Scientist: The target is siroheme decarboxylase from a member of the Planctomycetota, an enzyme that trims carboxyl groups from siroheme. The sequence may be only one domain of it.
Target sequence: MDKIDSQILQELQYNFPLSERPYEVIAERLKISKEEIWNRVQMMLDNGIIRRMGASFDSNKLGFRSTLAAVSVAPDMVEHAAEIIGRFYEVTHSYLRNDVFNIWFTLIAIDDNRIEDILEQIRKSLSLERSEVLNLPMKRLFKLDARFCVP
The binder is a 71-residue miniprotein.
Starting binder sequence: MSEEERKRAAKQKLLELAAKLDRLTREAAKSKYPARYFKPEGRVLLALARFAEENFGIDVTAKINVEIIDN

Co-folded model of the target and the binder:
Amino acid sequence: MDKIDSQILQELQYNFPLSERPYEVIAERLKISKEEIWNRVQMMLDNGIIRRMGASFDSNKLGFRSTLAAVSVAPDMVEHAAEIIGRFYEVTHSYLRNDVFNIWFTLIAIDDNRIEDILEQIRKSLSLERSEVLNLPMKRLFKLDARFCVP
Amino acid sequence: MSEEERKRAAKQKLLELAAKLDRLTREAAKSKYPARYFKPEGRVLLALARFAEENFGIDVTAKINVEIIDN
């Protein structure tokens, strides 16, 4: 990785343009061609230097709420449950565990009432008892682009 | 529609845009799209930034989460 790659990474991490053509904006800043930045970024993606791309905004001012939730479903219902859970755009991540509570997922929503409403809709859709749904509110709001990477 | 209902709907729309952006960036990473095809993500990012400013007076910052291997 050379100095130009380091400058590109600095722009990507700390000064990403709000543009339909963000790489062309960065190329102009660094006085390199758009083809050069495209090739360098593509190589960094291919080599694993850039592992994930996303955007974030300061959501603390808006009072968004988050929780870690889980459900307990029969093994043959896991795919169906995952589909129902994934219909909600507030669900940011989901994963399976080898446990009584076998589907875990995170929610970010406009308020606690919306979180409760989502969990109740999931419970009813899956015909679960209340004891088969966990709701573990998170103490810290996290960024949308790195939800589990921010402590 | 009350003012409180309008604010709630605007917060929901903001989350919808952010979720769409997150989904598009994850799909691009999995498909290894060439970097020059960032235009769909850029359009959603601009819509998110405009909506956030117009409705809440907040700035959106975009960033790329990277793991850099230091040699």
What does the site look like?

Colleague: Largely nonpolar. The target's helices offer Leu9, Leu12, Tyr23, Trp38, Val41 and Leu45, a strand runs from Arg51 to Phe57, and loops add Phe16, Leu18 and Tyr89. Charge comes from residues such as Arg51, Arg52 and Asp111. The binder meets this with two helices and one strand. All structures here are computed, and binding is judged from how the predicted interfaces score, not from any measurement.

Scientist: Trial 1 takes Leu14Gln + Asn65Thr + Glu67Ala, one mutation in helix 1 and two in the strand. Is the interaction with the target likely to be reinforced?

Colleague: No, it is predicted to be undermined, so the start remains the best design so far. Leu14 sits against the target's Phe57 and Phe64, Asn65 pairs backbone to backbone with Arg52, and Glu67 lies on Arg51. The variant's pose is too uncertain to read new contacts. Polar glutamine may suit two phenylalanines poorly, but three mutations came together, so the blame can't be divided.

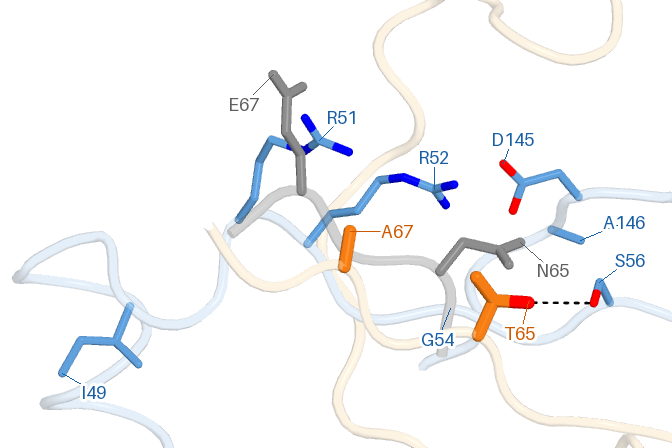
Close-up of Asn65Thr + Glu67Ala, with the old side chains gray, the new ones orange and target residues blue, including Arg51 and Arg52. Dashes in these pictures mark polar contacts in a single prediction; the text counts only contacts that most of the models share.

Scientist: Trial 2 is Ala19Leu + Leu46Tyr + Glu67Gln, in helix 1, helix 2 and the strand. Does it make the association less stable?

Colleague: No, the association is predicted to become more stable, and this becomes the best design so far. Leu19 stays on the target's Tyr89, where Ala19 was. Tyr46 keeps Leu18 and Ser19 and adds Glu20, while Gln67 stays on Arg51. The larger side chains at 19 and 46 probably cover more of the target, though nothing separates the three mutations.

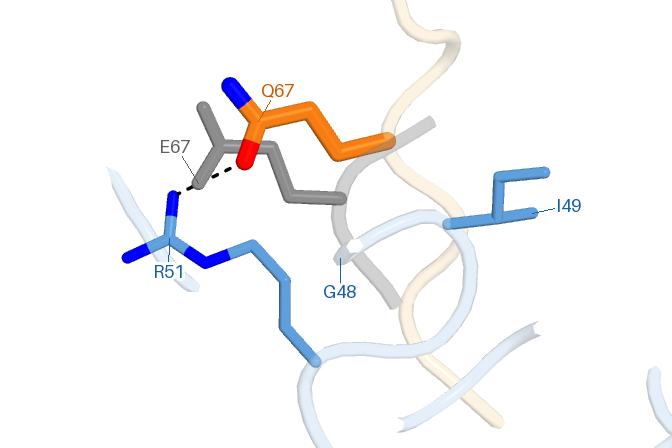
Close-up of Glu67Gln with the target's Gly48, Ile49 and Arg51.

Scientist: Trial 3 is Lys11Met + Tyr33Asn + Asp59Glu: helix 1, then two loop positions. Is binding lower or higher?

Colleague: Higher, by prediction, and the set is carried forward. Lys11's side chain hydrogen-bonds to the backbone of the target's Leu62 and Ile110. Met11 gives that up but still covers Leu62, Phe64 and Ile110. Residues 33 and 59 make only slight contacts before or after, at most. A nonpolar side chain plausibly suits that nonpolar patch better than a charged one, but the trial doesn't isolate it.

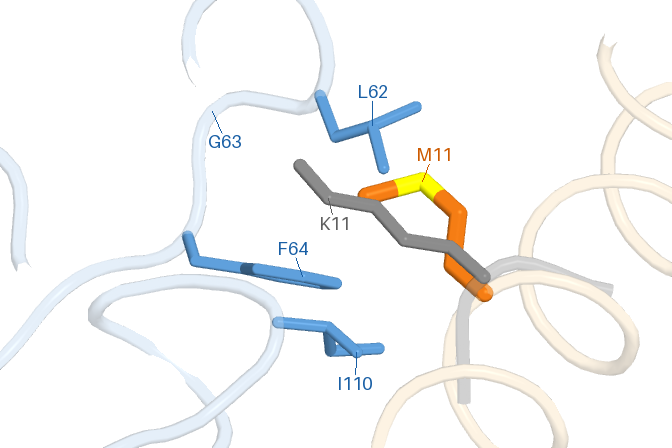
Close-up of Lys11Met with the target's Leu62, Phe64 and Ile110.

Scientist: Trial 4 is Phe38Met + Gly42Ala, both in helix 2. Is the interaction likely to be reinforced?

Colleague: Yes, it is likely reinforced, and both mutations stay in the best design so far. Met38 holds the same target neighbors as Phe38: Tyr23, Trp38, Val41 and Leu45. Gly42 only grazes Met53, whereas Ala42 rests against Pro22. The added methyl group may help there, but the pair was tried together.

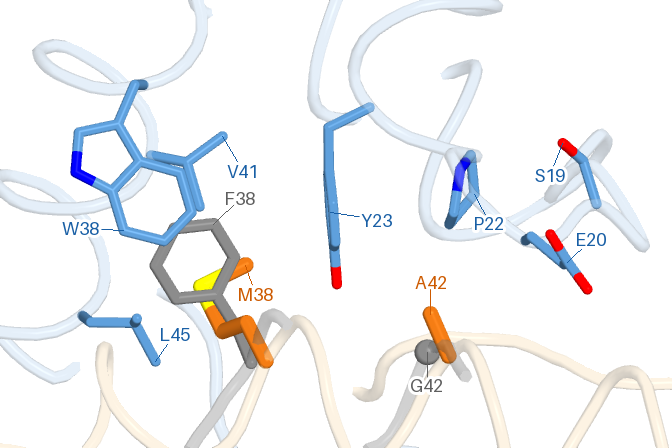
Close-up of Phe38Met + Gly42Ala with target residues including Pro22, Tyr23, Trp38 and Leu45.

Scientist: Trial 5 is Pro34Lys, at the start of helix 2. Does it make the association less stable?

Colleague: No, predicted stability is about the same, and the best design so far keeps Pro34. Both side chains lie against the target's Leu45. Lysine's long carbon chain can probably stand in for proline there. Elsewhere, Asn65's side chain loses a hydrogen bond to the backbone of Arg52, and Asp22 gains contact with Phe148.

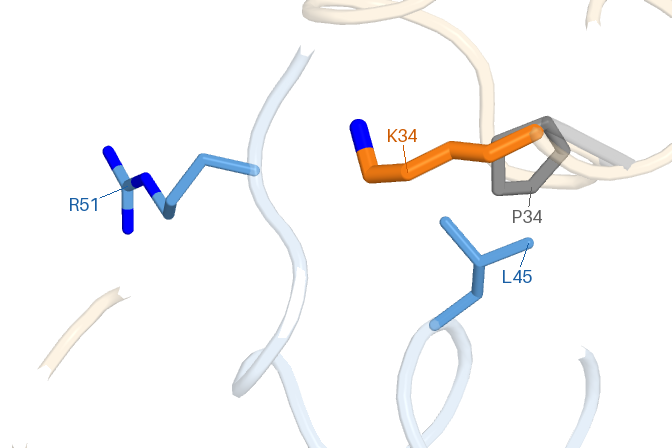
Close-up of Pro34Lys with the target's Leu45 and Arg51.

Scientist: Trial 6 is Leu14Lys, alone in helix 1. Is binding lower or higher?

Colleague: Much lower, by prediction, so Leu14 stays. In the best design so far it packs against the target's Phe57. No reliable contacts can be read for Lys14. The likely reason is that a positive charge is costly to place in such nonpolar surroundings.

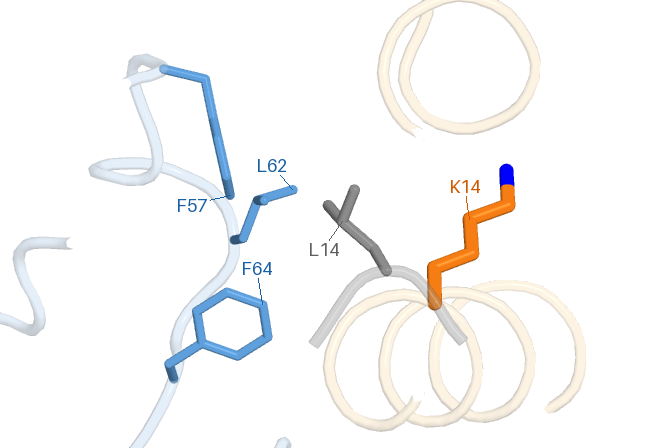
Close-up of Leu14Lys, the variant laid onto the earlier design's pose, with the target's Phe57, Leu62 and Phe64.

Scientist: Trial 7 is Leu14Glu + Glu41Ser + Val66Tyr, across both helices and the strand. Is the interaction likely to be reinforced?

Colleague: No, it is likely to be badly undermined, and none of the three is kept. Before the change, Leu14 covers the target's Phe57, Glu41 lies on Met53, and Val66 sits among Leu9, Gln13 and Ile49. The new pose is again too uncertain to interpret. A negative charge at 14 could be as unwelcome as a positive one, but Ser41 and Tyr66 may share the blame.

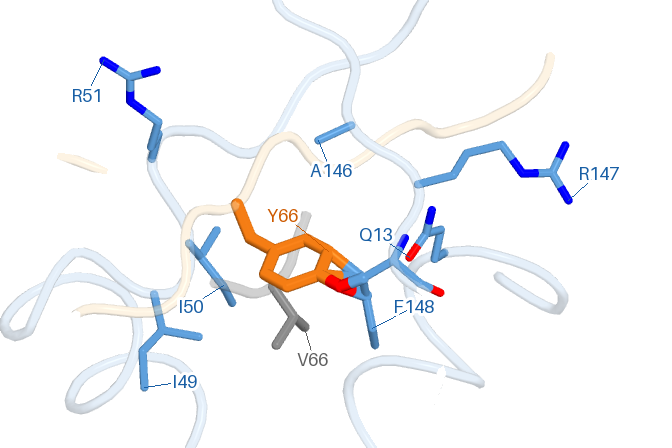
Close-up of Val66Tyr with target residues including Gln13, Ile49, Ile50 and Arg51.

Scientist: Trial 8 is Leu19Gln + Pro34Gly + Ile69Tyr: helix 1, helix 2 and the loop after the strand. Does it make the association less stable?

Colleague: Yes, far less stable by prediction, and the best design so far is unchanged. Leu19 covers the target's Tyr89 and Ile108, but Gln19 keeps only Tyr89. Gly34 loses Leu45, and Tyr69 loses a slight contact with Gly48. Arg23 also lets go of Tyr89. Lost nonpolar contact is a reasonable explanation, though its share at each position is unknown.

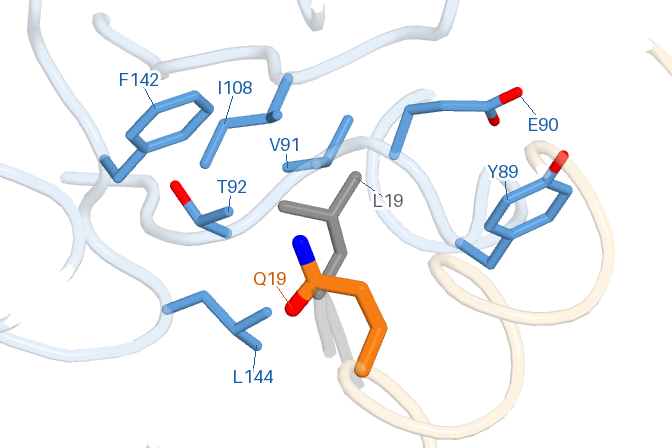
Close-up of Leu19Gln with target residues including Tyr89, Ile108 and Leu144.

Scientist: Trial 9 is Asp22Glu, in helix 1. Is binding lower or higher?

Colleague: Neither; it is predicted to be essentially the same, and Asp22 stays. Asp22 forms a salt bridge with the target's Arg52, while Glu22 only brushes it. The charge is unchanged, and the salt bridge itself seems to contribute little.

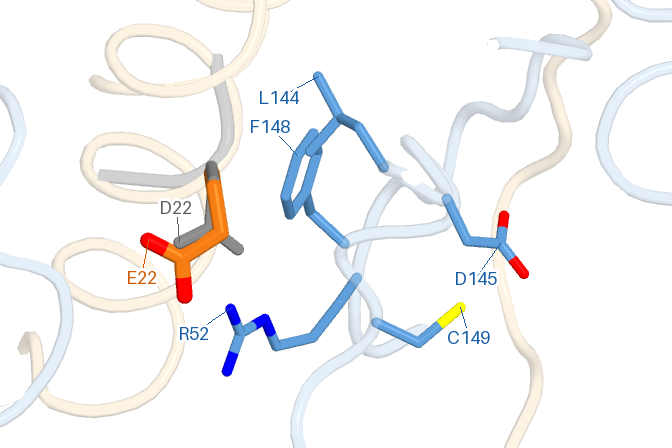
Close-up of Asp22Glu with target residues including Arg52, Leu144 and Phe148.

Scientist: Trial 10 is Arg23Phe, the next residue along helix 1. Is the interaction likely to be reinforced?

Colleague: No, it is likely left as is, and Arg23 is retained. Arg23's side chain hydrogen-bonds to the backbone of the target's Tyr89 and also packs against that residue. Phe23 has no lasting contact. The contacts alone would suggest a loss, so they don't explain the result; perhaps this polar link adds little.

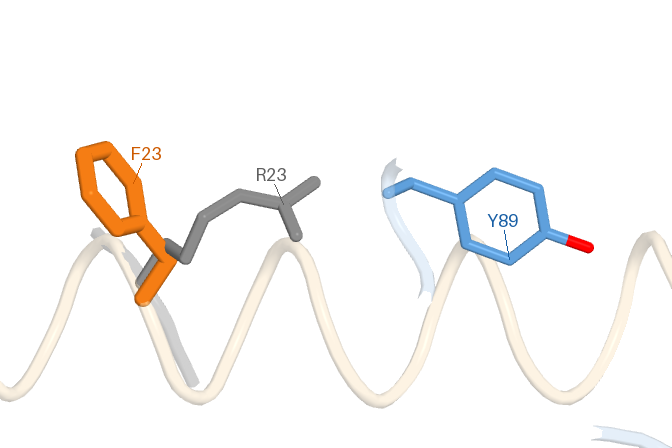
Close-up of Arg23Phe with the target's Tyr89.

Scientist: Trial 11 is Leu14Gln by itself. Does it make the association less stable?

Colleague: Yes, much less stable by prediction, so leucine remains. Leu14 packs against the target's Phe57, while Gln14 has only glancing contact with Phe57, Leu62 and Phe64. Nearby, Met11 loses Leu62 and Thr25 loses a hydrogen bond to Arg52. Glutamine carries no charge, so polarity alone appears to be a problem at this position.

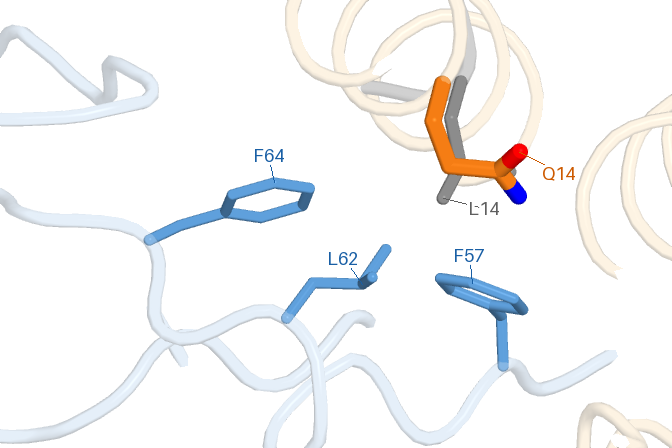
Close-up of Leu14Gln with the target's Phe57, Leu62 and Phe64.

Scientist: Trial 12 is Ala35Met, in helix 2. Is binding lower or higher?

Colleague: Higher, by prediction, and Met35 joins the best design so far. Ala35 only skims the target's Gln42 and Leu45. Met35 packs against both and also reaches Trp38 and Val41, although Met38 gives up Val41. A longer nonpolar side chain probably fills this part of the site better.

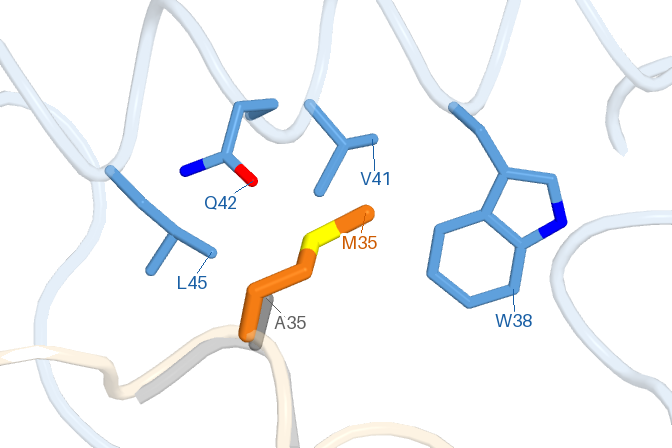
Close-up of Ala35Met with the target's Trp38, Val41, Gln42 and Leu45.

Scientist: Trial 13 is Val60Ala + Ile64Val + Val66Ala, one in the loop before the strand and two in the strand. Is the interaction likely to be reinforced?

Colleague: No, it is likely to be strongly undermined, and all three are dropped. Val60's packing on the target's Phe57 weakens to a light touch. Val64 keeps the backbone pairing with Leu12 but loses Tyr23 and Ile50. Ala66 loses Leu9, keeps Gln13 and picks up Ile50. Each side chain is smaller, so lost nonpolar surface is the likely cause, shared in unknown proportions.

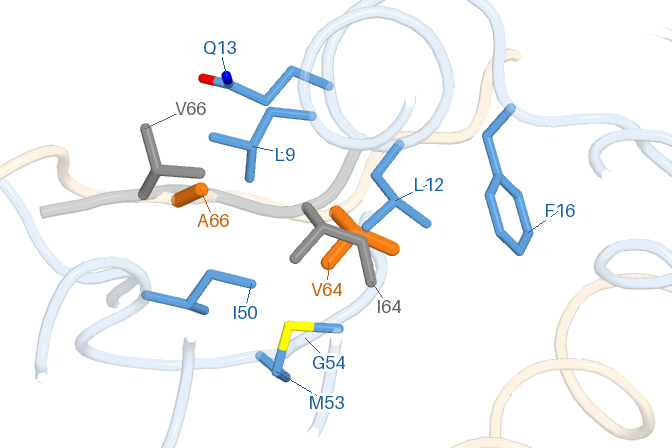
Close-up of Ile64Val + Val66Ala with target residues including Leu9, Leu12, Phe16 and Met53.

Scientist: Trial 14 is Met38Phe + Ile58Ala, in helix 2 and the loop after it. Does it make the association less stable?

Colleague: Yes, far less stable by prediction, so Met38 and Ile58 stay. Phe38 keeps the target's Tyr23 and Trp38, gains Phe16 and Met53, and loses Leu45. Ile58 covers Phe57 and Leu62, but Ala58 has no lasting contact. That missing nonpolar cover may matter most, though the pair can't be separated.

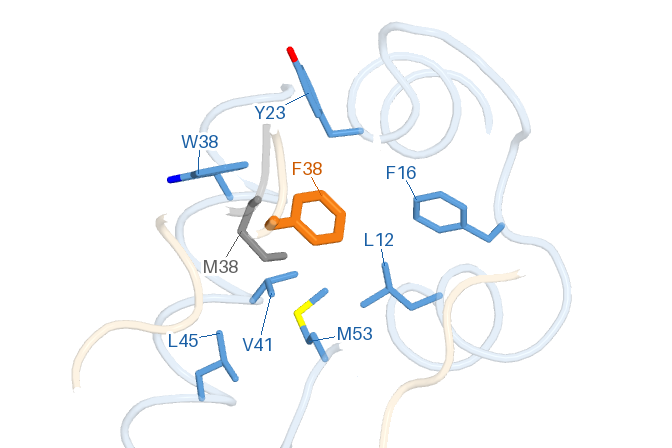
Close-up of Met38Phe with target residues including Phe16, Tyr23, Trp38 and Met53.

Scientist: Trial 15 is Val60Tyr + Gln67Glu, in the loop and the strand. Is binding lower or higher?

Colleague: Lower, by prediction, and neither mutation is kept. Tyr60 hydrogen-bonds to the backbone of the target's Asp58 and packs on Leu62, but gives up Phe57. Glu67 gains a salt bridge with Arg52 and still pairs through its backbone. Opposite charges should attract, so the contacts at 67 don't explain the drop; losing Phe57 at 60 might.

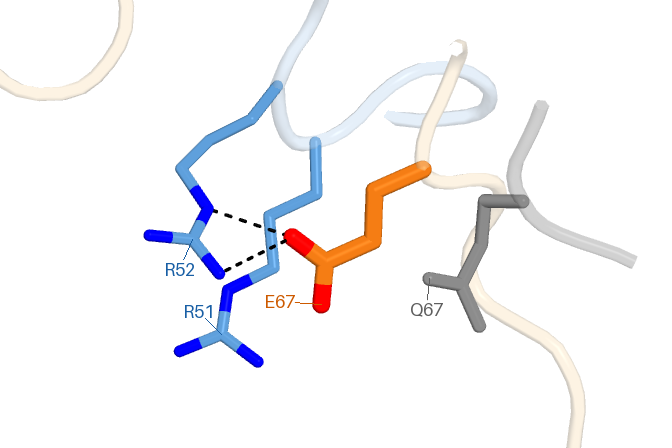
Close-up of Gln67Glu, the old binder laid onto the new pose, with the target's Arg51 and Arg52.

Scientist: Trial 16 is Val60Ile, alone in the loop. Is the interaction likely to be reinforced?

Colleague: Yes, it is likely reinforced, and Ile60 is carried forward. Valine and isoleucine both pack on the target's Phe57. Pro34 gains Met53 and Glu41 gains Gly54, while Arg26 and Gln67 each lose a side-chain hydrogen bond. Isoleucine's slightly larger nonpolar side chain probably suits Phe57 better.

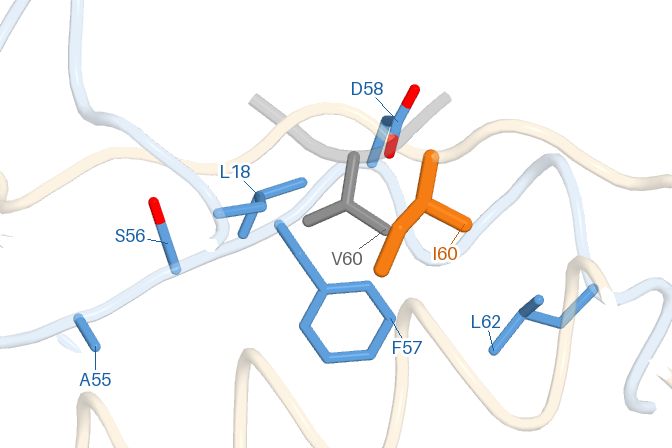
Close-up of Val60Ile with target residues including Phe57, Asp58 and Leu62.

Scientist: Which design is the overall best?

Colleague: The one from trial 16, predicted to bind far better than the start. It combines the mutations kept from trials 2, 3, 4, 12 and 16.
Final binder sequence: MSEEERKRAAMQKLLELALKLDRLTREAAKSKNPMRYMKPEARVLYALARFAEENFGIEITAKINVQIIDN

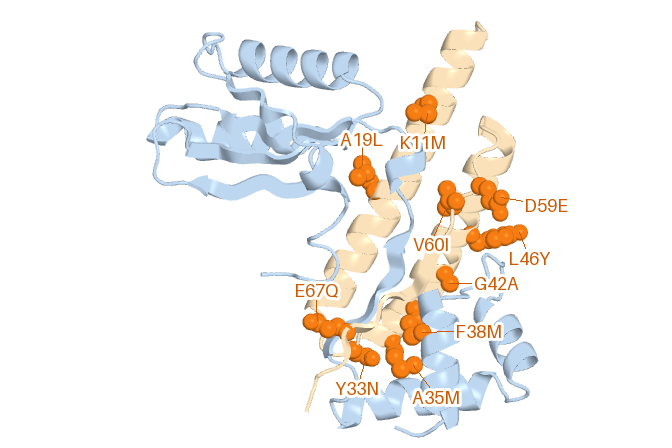
The whole final complex, target pale blue and binder pale orange, with side chains that differ from the start as orange spheres.

Scientist: So what does this target want from a binder?

Colleague: Above all, the predictions favor well-fitted nonpolar side chains. Leucine at 14 is the clearest case, facing the target's Phe57, Leu62 and Phe64: lysine and glutamine each fail there alone. Methionine at 35 and isoleucine at 60 also earn their places in single mutations, over alanine and valine.

Other preferences are less certain because mutations came together. They include methionine at 11 and 38, leucine at 19, alanine at 42 and tyrosine at 46. Keeping isoleucine at 58 and 64 and valine at 66 also looks sensible. At 67, glutamine came in a winning set, alanine and glutamate in losing ones. The strand's backbone pairing with the target is worth preserving too.

Positions 22, 23 and 34 seem more forgiving: Asp22Glu, Arg23Phe and Pro34Lys change little, though Pro34Gly was part of a losing set. What the predictions advise against is polarity or charge at 14, trimming several nonpolar side chains at once, and counting on an added salt bridge to make up for lost packing. Whether any of these designs really binds remains unknown.